# Shaping a nanobody against a dioxygenase ferredoxin

The target is the bacterial ferredoxin component of the naphthalene 1,2-dioxygenase/salicylate 5-hydroxylase systems.

Target sequence: MTAPEGYVAVKRYDEIPEGGIVPFEVDDDERILVKLEGKIYALSGICTHEYAELAEGDLEDHVIYCPLHGSGFDLETGRVTALPATQPLPVYDVQVVDGVVYVSREPRQG

Starting nanobody, numbered sequentially along the chain: QVQLQESGGGLVQPGGSLTLSCAASGYSISDYYMGWFRQAPGKENEGVAAISPGGDSTTYADSVKGRFTISRDNAKDTVYLRMNSLKPEDTAIYYCASKDPKRRRSKESQYWGQGTQVTVSS

The predicted pose of the binder on its target:
Amino acid sequence: MTAPEGYVAVKRYDEIPEGGIVPFEVDDDERILVKLEGKIYALSGICTHEYAELAEGDLEDHVIYCPLHGSGFDLETGRVTALPATQPLPVYDVQVVDGVVYVSREPRQG
Amino acid sequence: QVQLQESGGGLVQPGGSLTLSCAASGYSISDYYMGWFRQAPGKENEGVAAISPGGDSTTYADSVKGRFTISRDNAKDTVYLRMNSLKPEDTAIYYCASKDPKRRRSKESQYWGQGTQVTVSS
Repeated sequence: MTAPEGYVAVKRYDEIPEGGIVPFEVDDDERILVKLEGKIYALSGICTHEYAELAEGDLEDHVIYCPLHGSGFDLETGRVTALPATQPLPVYDVQVVDGVVYVSREPRQG
Repeated sequence: QVQLQESGGGLVQPGGSLTLSCAASGYSISDYYMGWFRQAPGKENEGVAAISPGGDSTTYADSVKGRFTISRDNAKDTVYLRMNSLKPEDTAIYYCASKDPKRRRSKESQYWGQGTQVTVSS
């Protein structure tokens, strides 16, 4: 079975811990997977305010916080919830098929 | 406690200008990131502009870049958003926000104003 059209295989669902933030790359684009309440989210791994790896950040409620200045981004939509970022974080569609997490190559249009 | 009060909203025609103010009370804003969010009818909040504590770094959403200017006067504990070339798409409630950079890891690190309505319509 091949990946869904426009998706890449990233990791097995059961290898991602609840509350975990797992970095990965697609075509040299840094991204993260987040498992929260069993749902997998995929987002850009780089804060839109200044370069910082969001894999080093913190998860509180449904928001990921950047480790550098504390910009907050909603996991579902990527919208900014806390300053100083002003541009949303790119988010990506996710499919879990036969225990494998697939992430779309292109960001969700919004 | 921190309180933020926006003012300066109103009705303006497309192509017009407005300047929003945000007065802080209960603390000095000199150590805080300050910024503006907006919420259009039926939409989620979005970031608009942010300014560093010293005023030396500003950021803008792509949709407002070149048209809006954020500034601050720390002596008056006030932040401004000058909005030029307004479009119907700018219609929203505009909220001032204050972020303590020392409390980076909590939702509680950010305070919100009550909002001021901006309506751009002919």

Every structure and outcome here is computed, and none has been measured.

## Step 1: position 33

The swap is Y to F at position 33, in the binder's CDR1, where the tyrosine lies against target H69 and P84. The change is predicted to be neutral, so the starting design remains the baseline. F33 keeps those partners and also reaches target H49, which suggests that the ring does the work and the hydroxyl is dispensable.

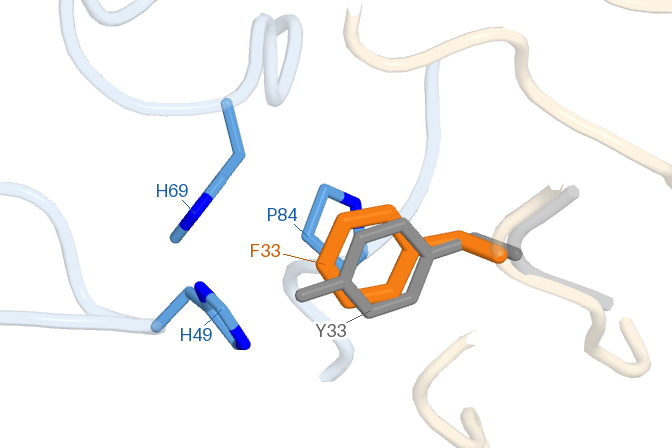
Y to F at position 33 beside target H49, H69 and P84, with the old side chain gray, the new one orange and target residues blue. Dashes in these pictures mark polar contacts in a single prediction; the text follows the consensus of the predictions, so the two can differ.

## Step 2: positions 33, 50, 99 and 110

The binder takes Y to K at position 33, A to K at position 50, K to W at position 99 and Q to W at position 110. Y33 rests on target H69 and P84, and A50, in CDR2, on P84. In CDR3, K99 hydrogen-bonds to the backbone of target G70, and Q110 to that of T81 and L83.

Together the swaps are predicted to be severely harmful and are dropped. The variant cannot be placed reliably on the target. Charges near a proline and bulky rings in place of backbone-bonding side chains are all plausible culprits, but none can be singled out.

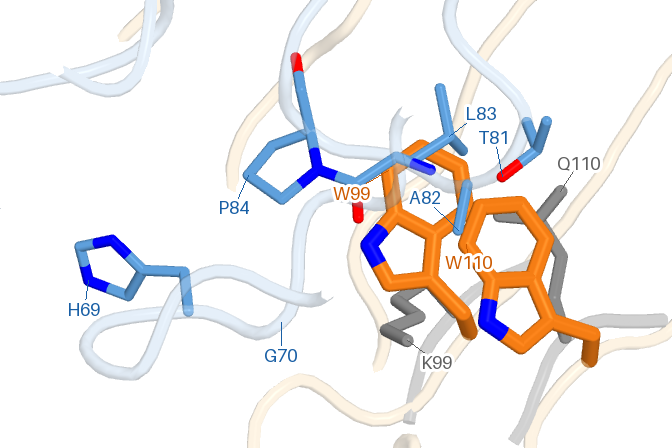
Q to W at position 110 and K to W at position 99, laid onto the earlier pose beside target H69, G70 and T81 to P84.

## Step 3: positions 33 and 99

Here Y to F at position 33 comes with K to R at position 99. The tyrosine sits on target H69 and P84, while the lysine contacts target G70 and L83. The pair is predicted to be harmless but no advance, and the baseline stands.

F33 keeps its partners, and R99 retains the bond to the G70 backbone while extending to target A82. Binder D62 draws closer to target Q87, but binder F37 loses target T81 and A82, and binder T59 its bond to target P84. Gains and losses may simply cancel.

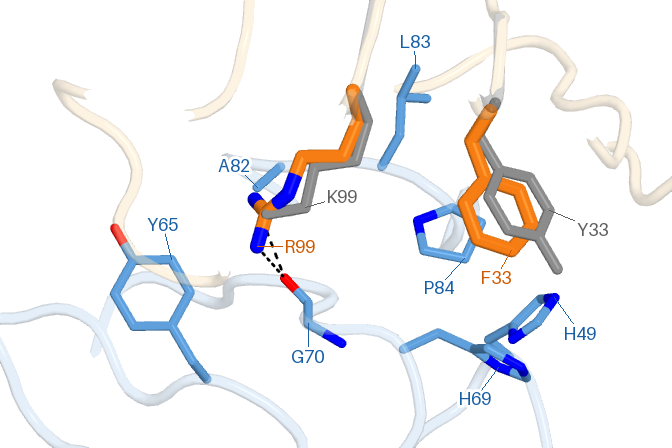
K to R at position 99 and Y to F at position 33, with target residues including H69, G70, A82, L83 and P84.

## Step 4: positions 104 and 106

The swaps, both in CDR3, are R to L at position 104 and S to L at position 106. The arginine lies along target L68, H69 and G70, and the serine only grazes target E60 and Y65. The effect is predicted to be neutral, and neither is kept. L104 still covers H69 and G70, while L106 just brushes E60. In this setting a nonpolar chain seems able to stand in for the arginine.

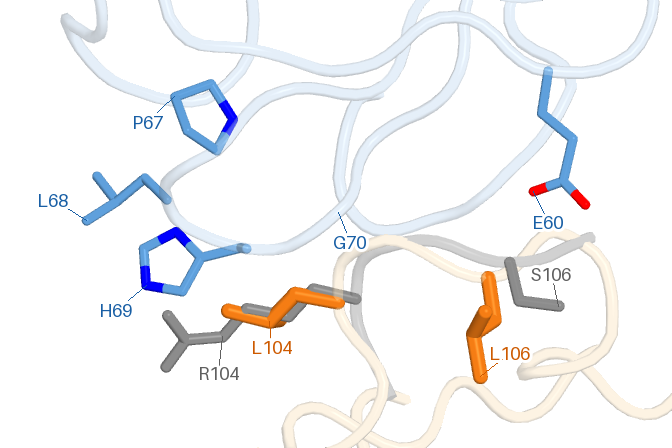
R to L at position 104 and S to L at position 106, near target E60 and P67 to G70.

## Step 5: position 35

This step makes G to S at position 35, a CDR1 glycine in faint contact with target L83. The swap is predicted to be strongly deleterious and is discarded. No dependable complex emerges, so there are no new contacts to read. Perhaps even a serine crowds the space that receives L83, or disturbs the nanobody's own packing.

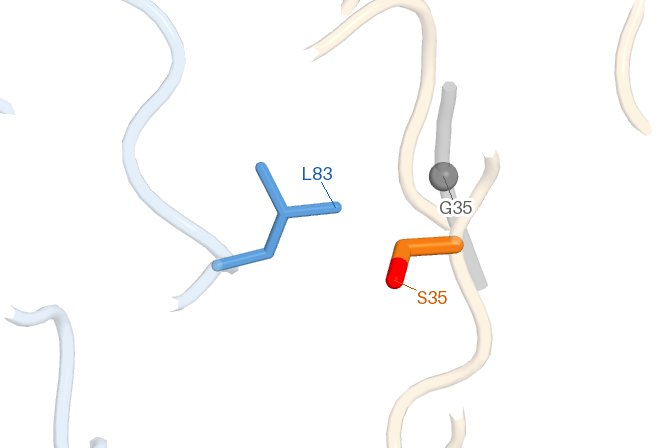
G to S at position 35, shown with target L83.

## Step 6: positions 59, 99, 105 and 106

The swaps are T to P at position 59, K to R at position 99, R to Y at position 105 and S to G at position 106. T59, in CDR2, hydrogen-bonds to the backbone of target P84, and K99 to that of G70. R105 forms a salt bridge with target D58, and S106 skims target E60 and Y65.

The set is predicted to be beneficial and becomes the baseline. P59 trades the hydrogen bond for packing against target H49 and T86. R99 now bonds to the backbone of target H69 and L83, a span that suits a broad guanidinium group. Y105 hydrogen-bonds to D58 and lies against Y65, while the backbone of G106 bonds to E60. Binder Y33 also picks up L83. The fit looks closer in several places, so the credit belongs to the group.

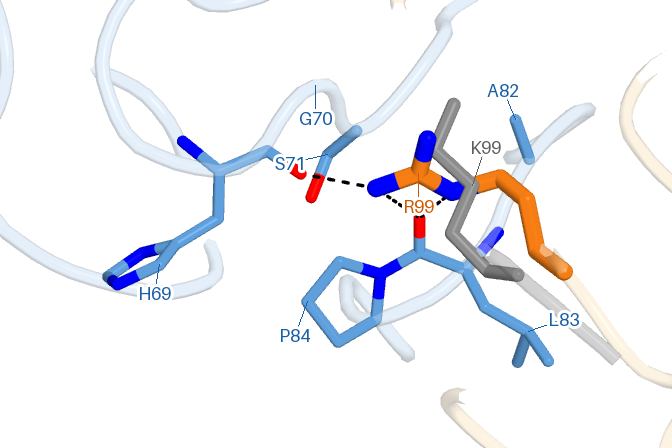
K to R at position 99, among target H69 to S71 and A82 to P84.

## Step 7: positions 59 and 105

Next come P to Y at position 59 and Y to K at position 105. The proline rests on target H49 and T86, and the tyrosine on target D58 and Y65. This combination is predicted to be neutral, leaving the baseline as it is.

Y59 hydrogen-bonds to H49 but gives up T86. K105 still lies against D58 and Y65, without the hydrogen bond, and binder R99 shifts its bond from target H69 to G70. Both sites appear to accept different chemistry, though one swap could be masking the other.

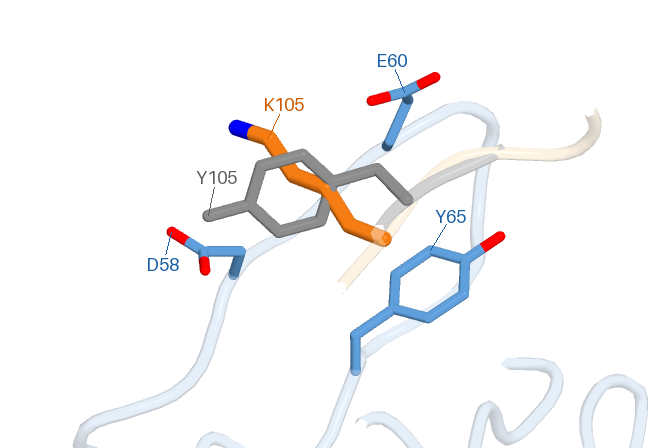
Y to K at position 105, beside target D58, E60 and Y65.

## Step 8: positions 33 and 57

Y to F at position 33 is now paired with S to N at position 57. The tyrosine covers target H69, L83 and P84, and the CDR2 serine hardly reaches target H49. The pair is predicted to be harmless, with no gain, and is not adopted. N57 makes a hydrogen bond to H49, while F33 lets go of L83. A peripheral bond may be worth little when water can supply the same thing.

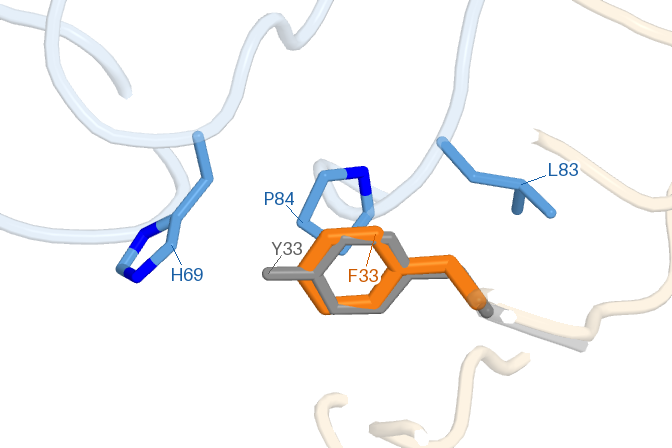
Y to F at position 33, with target H69, L83 and P84.

## Step 9: position 50

The swap is A to P at position 50, where the alanine's methyl group meets target P84. It is predicted to be very harmful, and the alanine stays. P50 contacts target T86 instead, while binder P59 and Y60 lose T86 and binder D62 loses its backbone bond to target Q87. Proline lacks an amide hydrogen and restricts the backbone, so it probably distorts this strand and displaces the stretch that follows.

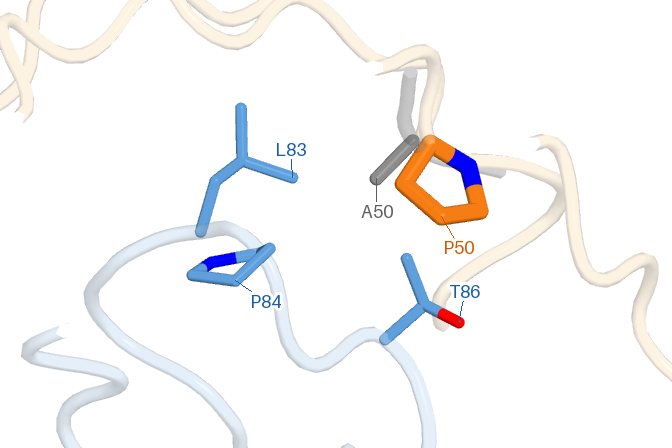
A to P at position 50, near target L83, P84 and T86.

## Step 10: position 54

G to S at position 54 alters a CDR2 residue with no lasting hold on the target. The predicted effect is neutral, and the glycine is retained. The serine finds no steady partner either, as expected for a position outside the interface.

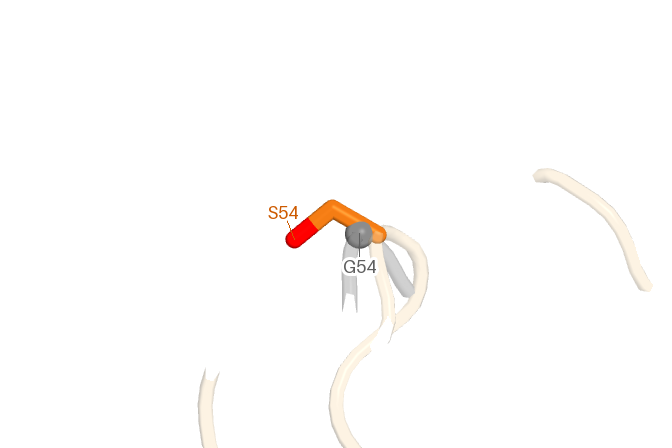
G to S at position 54, with no target residue near enough to draw.

## Step 11: position 97

At the base of CDR3 the swap is A to V at position 97, where the alanine only just meets target L83 in this baseline. It is predicted to be harmless without helping, so it is left behind. V97 settles against L83, but binder Y33 loses that same leucine. The extra bulk seems to redistribute the packing more than add to it.

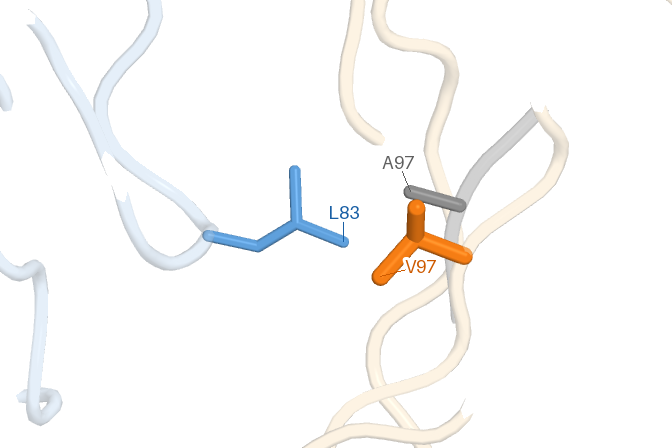
A to V at position 97, next to target L83.

## Step 12: position 107

This step tries K to M at position 107. The CDR3 lysine paired with target D61 in the starting design, but now merely brushes target Y65. Removing its charge is predicted to be neutral, and the baseline holds. M107 only grazes D61 and Y65, so there is apparently little here to lose or gain.

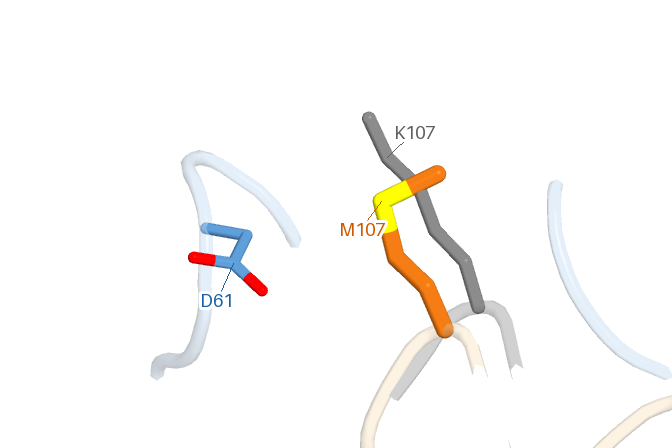
K to M at position 107, with target D61.

## Step 13: positions 34 and 105

The swaps are M to T at position 34 and Y to F at position 105. The CDR1 methionine scarcely touches target L83, while the tyrosine hydrogen-bonds to target D58 and leans on Y65. The two are predicted to be helpful, and both enter the baseline.

T34 stays marginal to the interface. F105 gives up the hydrogen bond and lies across target D58, E60 and Y65. A plain ring may fit the aliphatic parts of those acids and the neighboring tyrosine well, but an indirect contribution from T34 cannot be excluded.

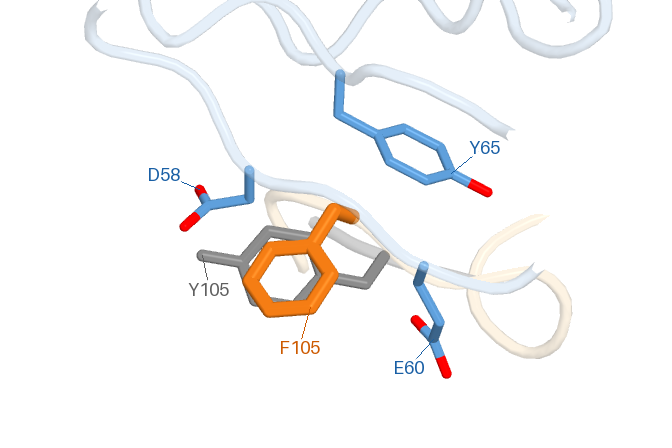
Y to F at position 105, against target D58, E60 and Y65.

## Step 14: positions 50 and 106

Here the binder takes A to M at position 50 and G to A at position 106. The alanine sits on target P84, and the glycine's backbone bonds to target E60. The result is predicted to be heavily deleterious, and both are set aside.

M50 spreads over target L83, P84 and T86, yet binder Y33, F37 and E44 lose packing on target H69, T81 and R79, respectively. A106 has no steady partner. The methionine may wedge the surfaces apart, although the swap at 106 could share the blame.

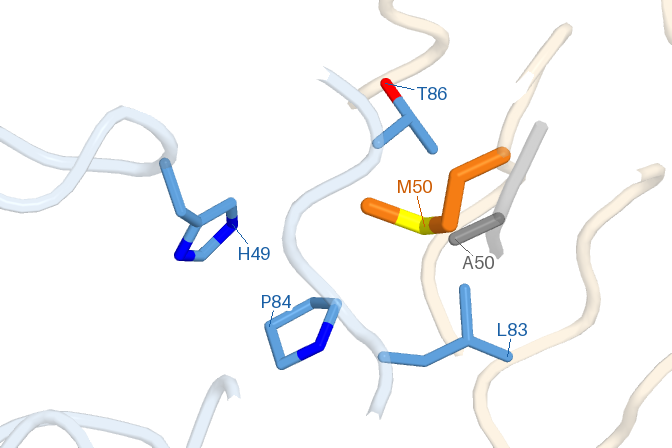
A to M at position 50, with target H49, L83, P84 and T86.

## Step 15: positions 34, 99, 103 and 105

The swaps are T to M at position 34, R to K at position 99, R to Y at position 103 and F to R at position 105. T34 skims target L83, and R99 bonds to the backbone of target H69 and L83. R103, in CDR3, has no steady partner, and F105 covers target D58, E60 and Y65.

This set is predicted to be harmful and is not carried forward. K99 bonds to target G70 instead, and R105 regains the salt bridge to D58 but leaves E60 and Y65. M34 and Y103 offer the target little. The restored charge pair evidently fails to offset the other changes, whose separate costs are unresolved.

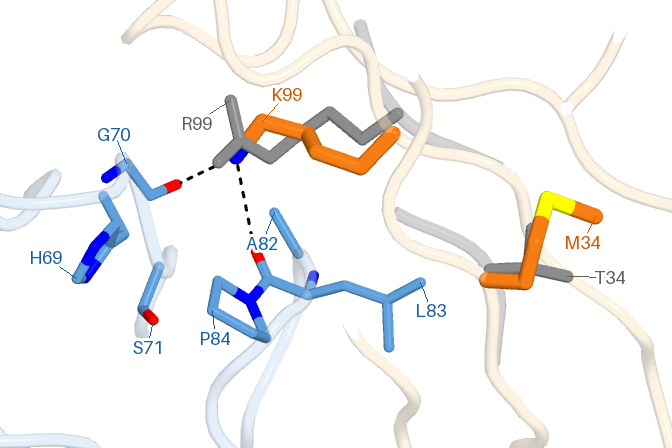
R to K at position 99 and T to M at position 34, near target H69 to S71 and A82 to P84.

## Step 16: position 103

R to I at position 103 replaces an arginine that makes no consistent contact with the target. The swap is predicted to be beneficial, giving a new baseline.

I103 stays clear of the target too, but its neighbors move. Binder R99 gains packing on target L83, binder R104 exchanges a bond to the backbone of target P67 for a salt bridge with D58, and binder G106 releases target E60. No direct contact explains the gain, which may come from a change in the shape of CDR3.

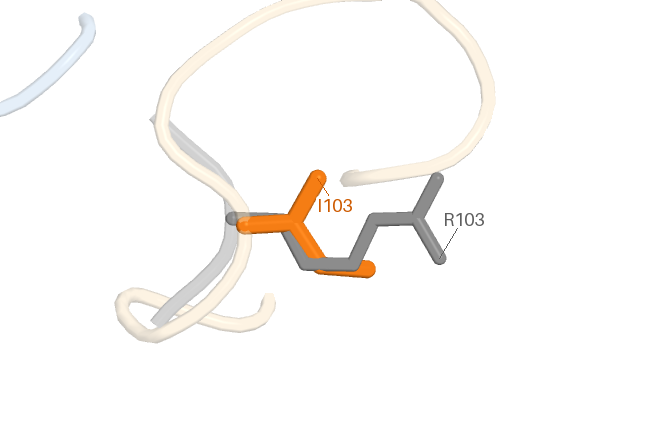
R to I at position 103, with no target residue close enough to show.

## Step 17: position 99

The swap is R to N at position 99. The arginine bonds to the backbone of target H69 and L83 and presses against G70 and L83. A strongly harmful effect is predicted, so the baseline is unchanged.

N99 preserves the hydrogen bonds but loses the packing. Binder Y33 also comes off L83, binder D62 loses its backbone bond to target Q87, and binder R104 its salt bridge to target D58. Hydrogen bonding alone seems insufficient, and length, charge or both probably matter.

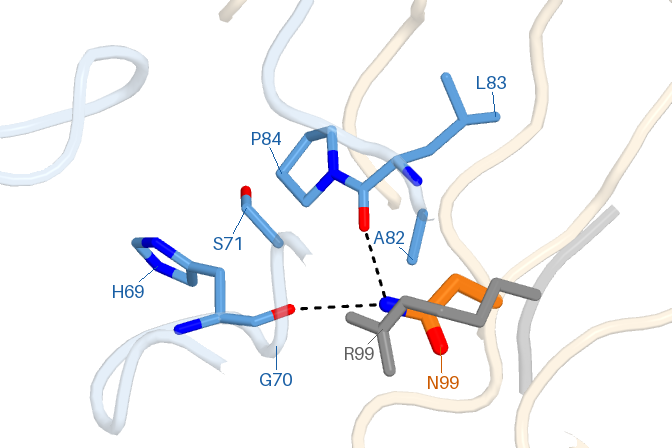
R to N at position 99, among target H69 to S71 and A82 to P84.

## Step 18: position 99

R to K at position 99 acts on the same arginine, which links target H69 and L83. It is predicted to be deleterious, though less so than asparagine, and the arginine stays.

K99 keeps the packing on target G70 and L83 but bonds to the G70 backbone in place of H69 and L83. Binder R104 slips from target D58 back to P67. Lysine supplies length and charge, but apparently not the guanidinium's span. Since arginine brought no gain alongside F33 in step 3, its advantage may depend on its surroundings.

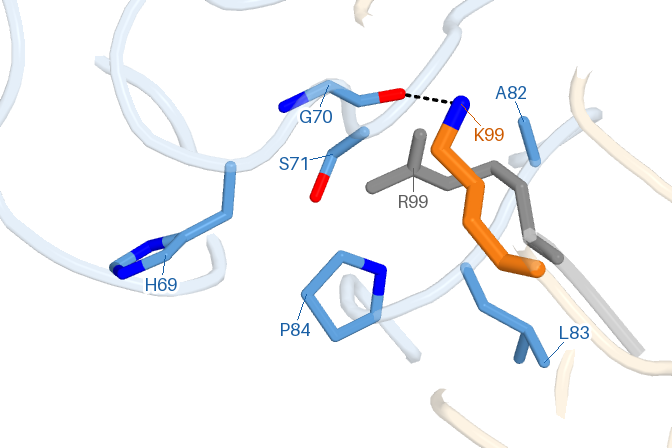
R to K at position 99, with target H69 to S71 and A82 to P84.

## The resulting design

The best design comes from step 16 and is predicted to be far better than the start, with a confidently modelled interface. It carries T34, P59, R99, I103, F105 and G106.

Final sequence: QVQLQESGGGLVQPGGSLTLSCAASGYSISDYYTGWFRQAPGKENEGVAAISPGGDSTPYADSVKGRFTISRDNAKDTVYLRMNSLKPEDTAIYYCASRDPKIRFGKESQYWGQGTQVTVSS

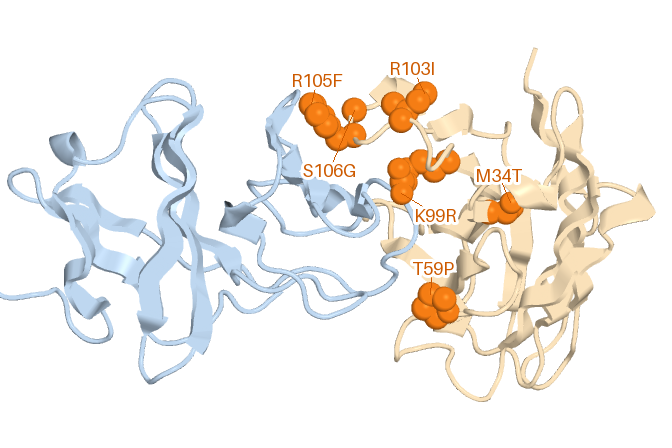
The whole final complex, with the target pale blue, the binder pale orange and side chains that differ from the start as orange spheres.

## What this target wants from a binder

The predictions favor a close fit around the target's H69–G70 and T81–P84 loops. Binder position 99 does best with arginine, which combines packing with backbone hydrogen bonds to both loops. Position 33 suits an aromatic ring, Y or F, over target H69 and P84. Binder F37 and Q110 contribute nonpolar packing and backbone bonds, respectively, although neither is varied alone.

At one edge, the predictions favor F105 over target D58, E60 and Y65, with binder R104 pairing with D58 and a noncontacting I103 beside it. Elsewhere, binder E44 pairs with target R79, binder P59 rests on target H49 and T86, and the backbone of binder residues 60 to 62 holds target T86 and Q87.

The predictions argue against replacing binder G35, putting proline and probably bulky residues at 50, or shortening the side chain at 99. The swaps tried at binder positions 54, 57, 97 and 107 offer no predicted gain, and an added contact is worth little if it costs the packing around it.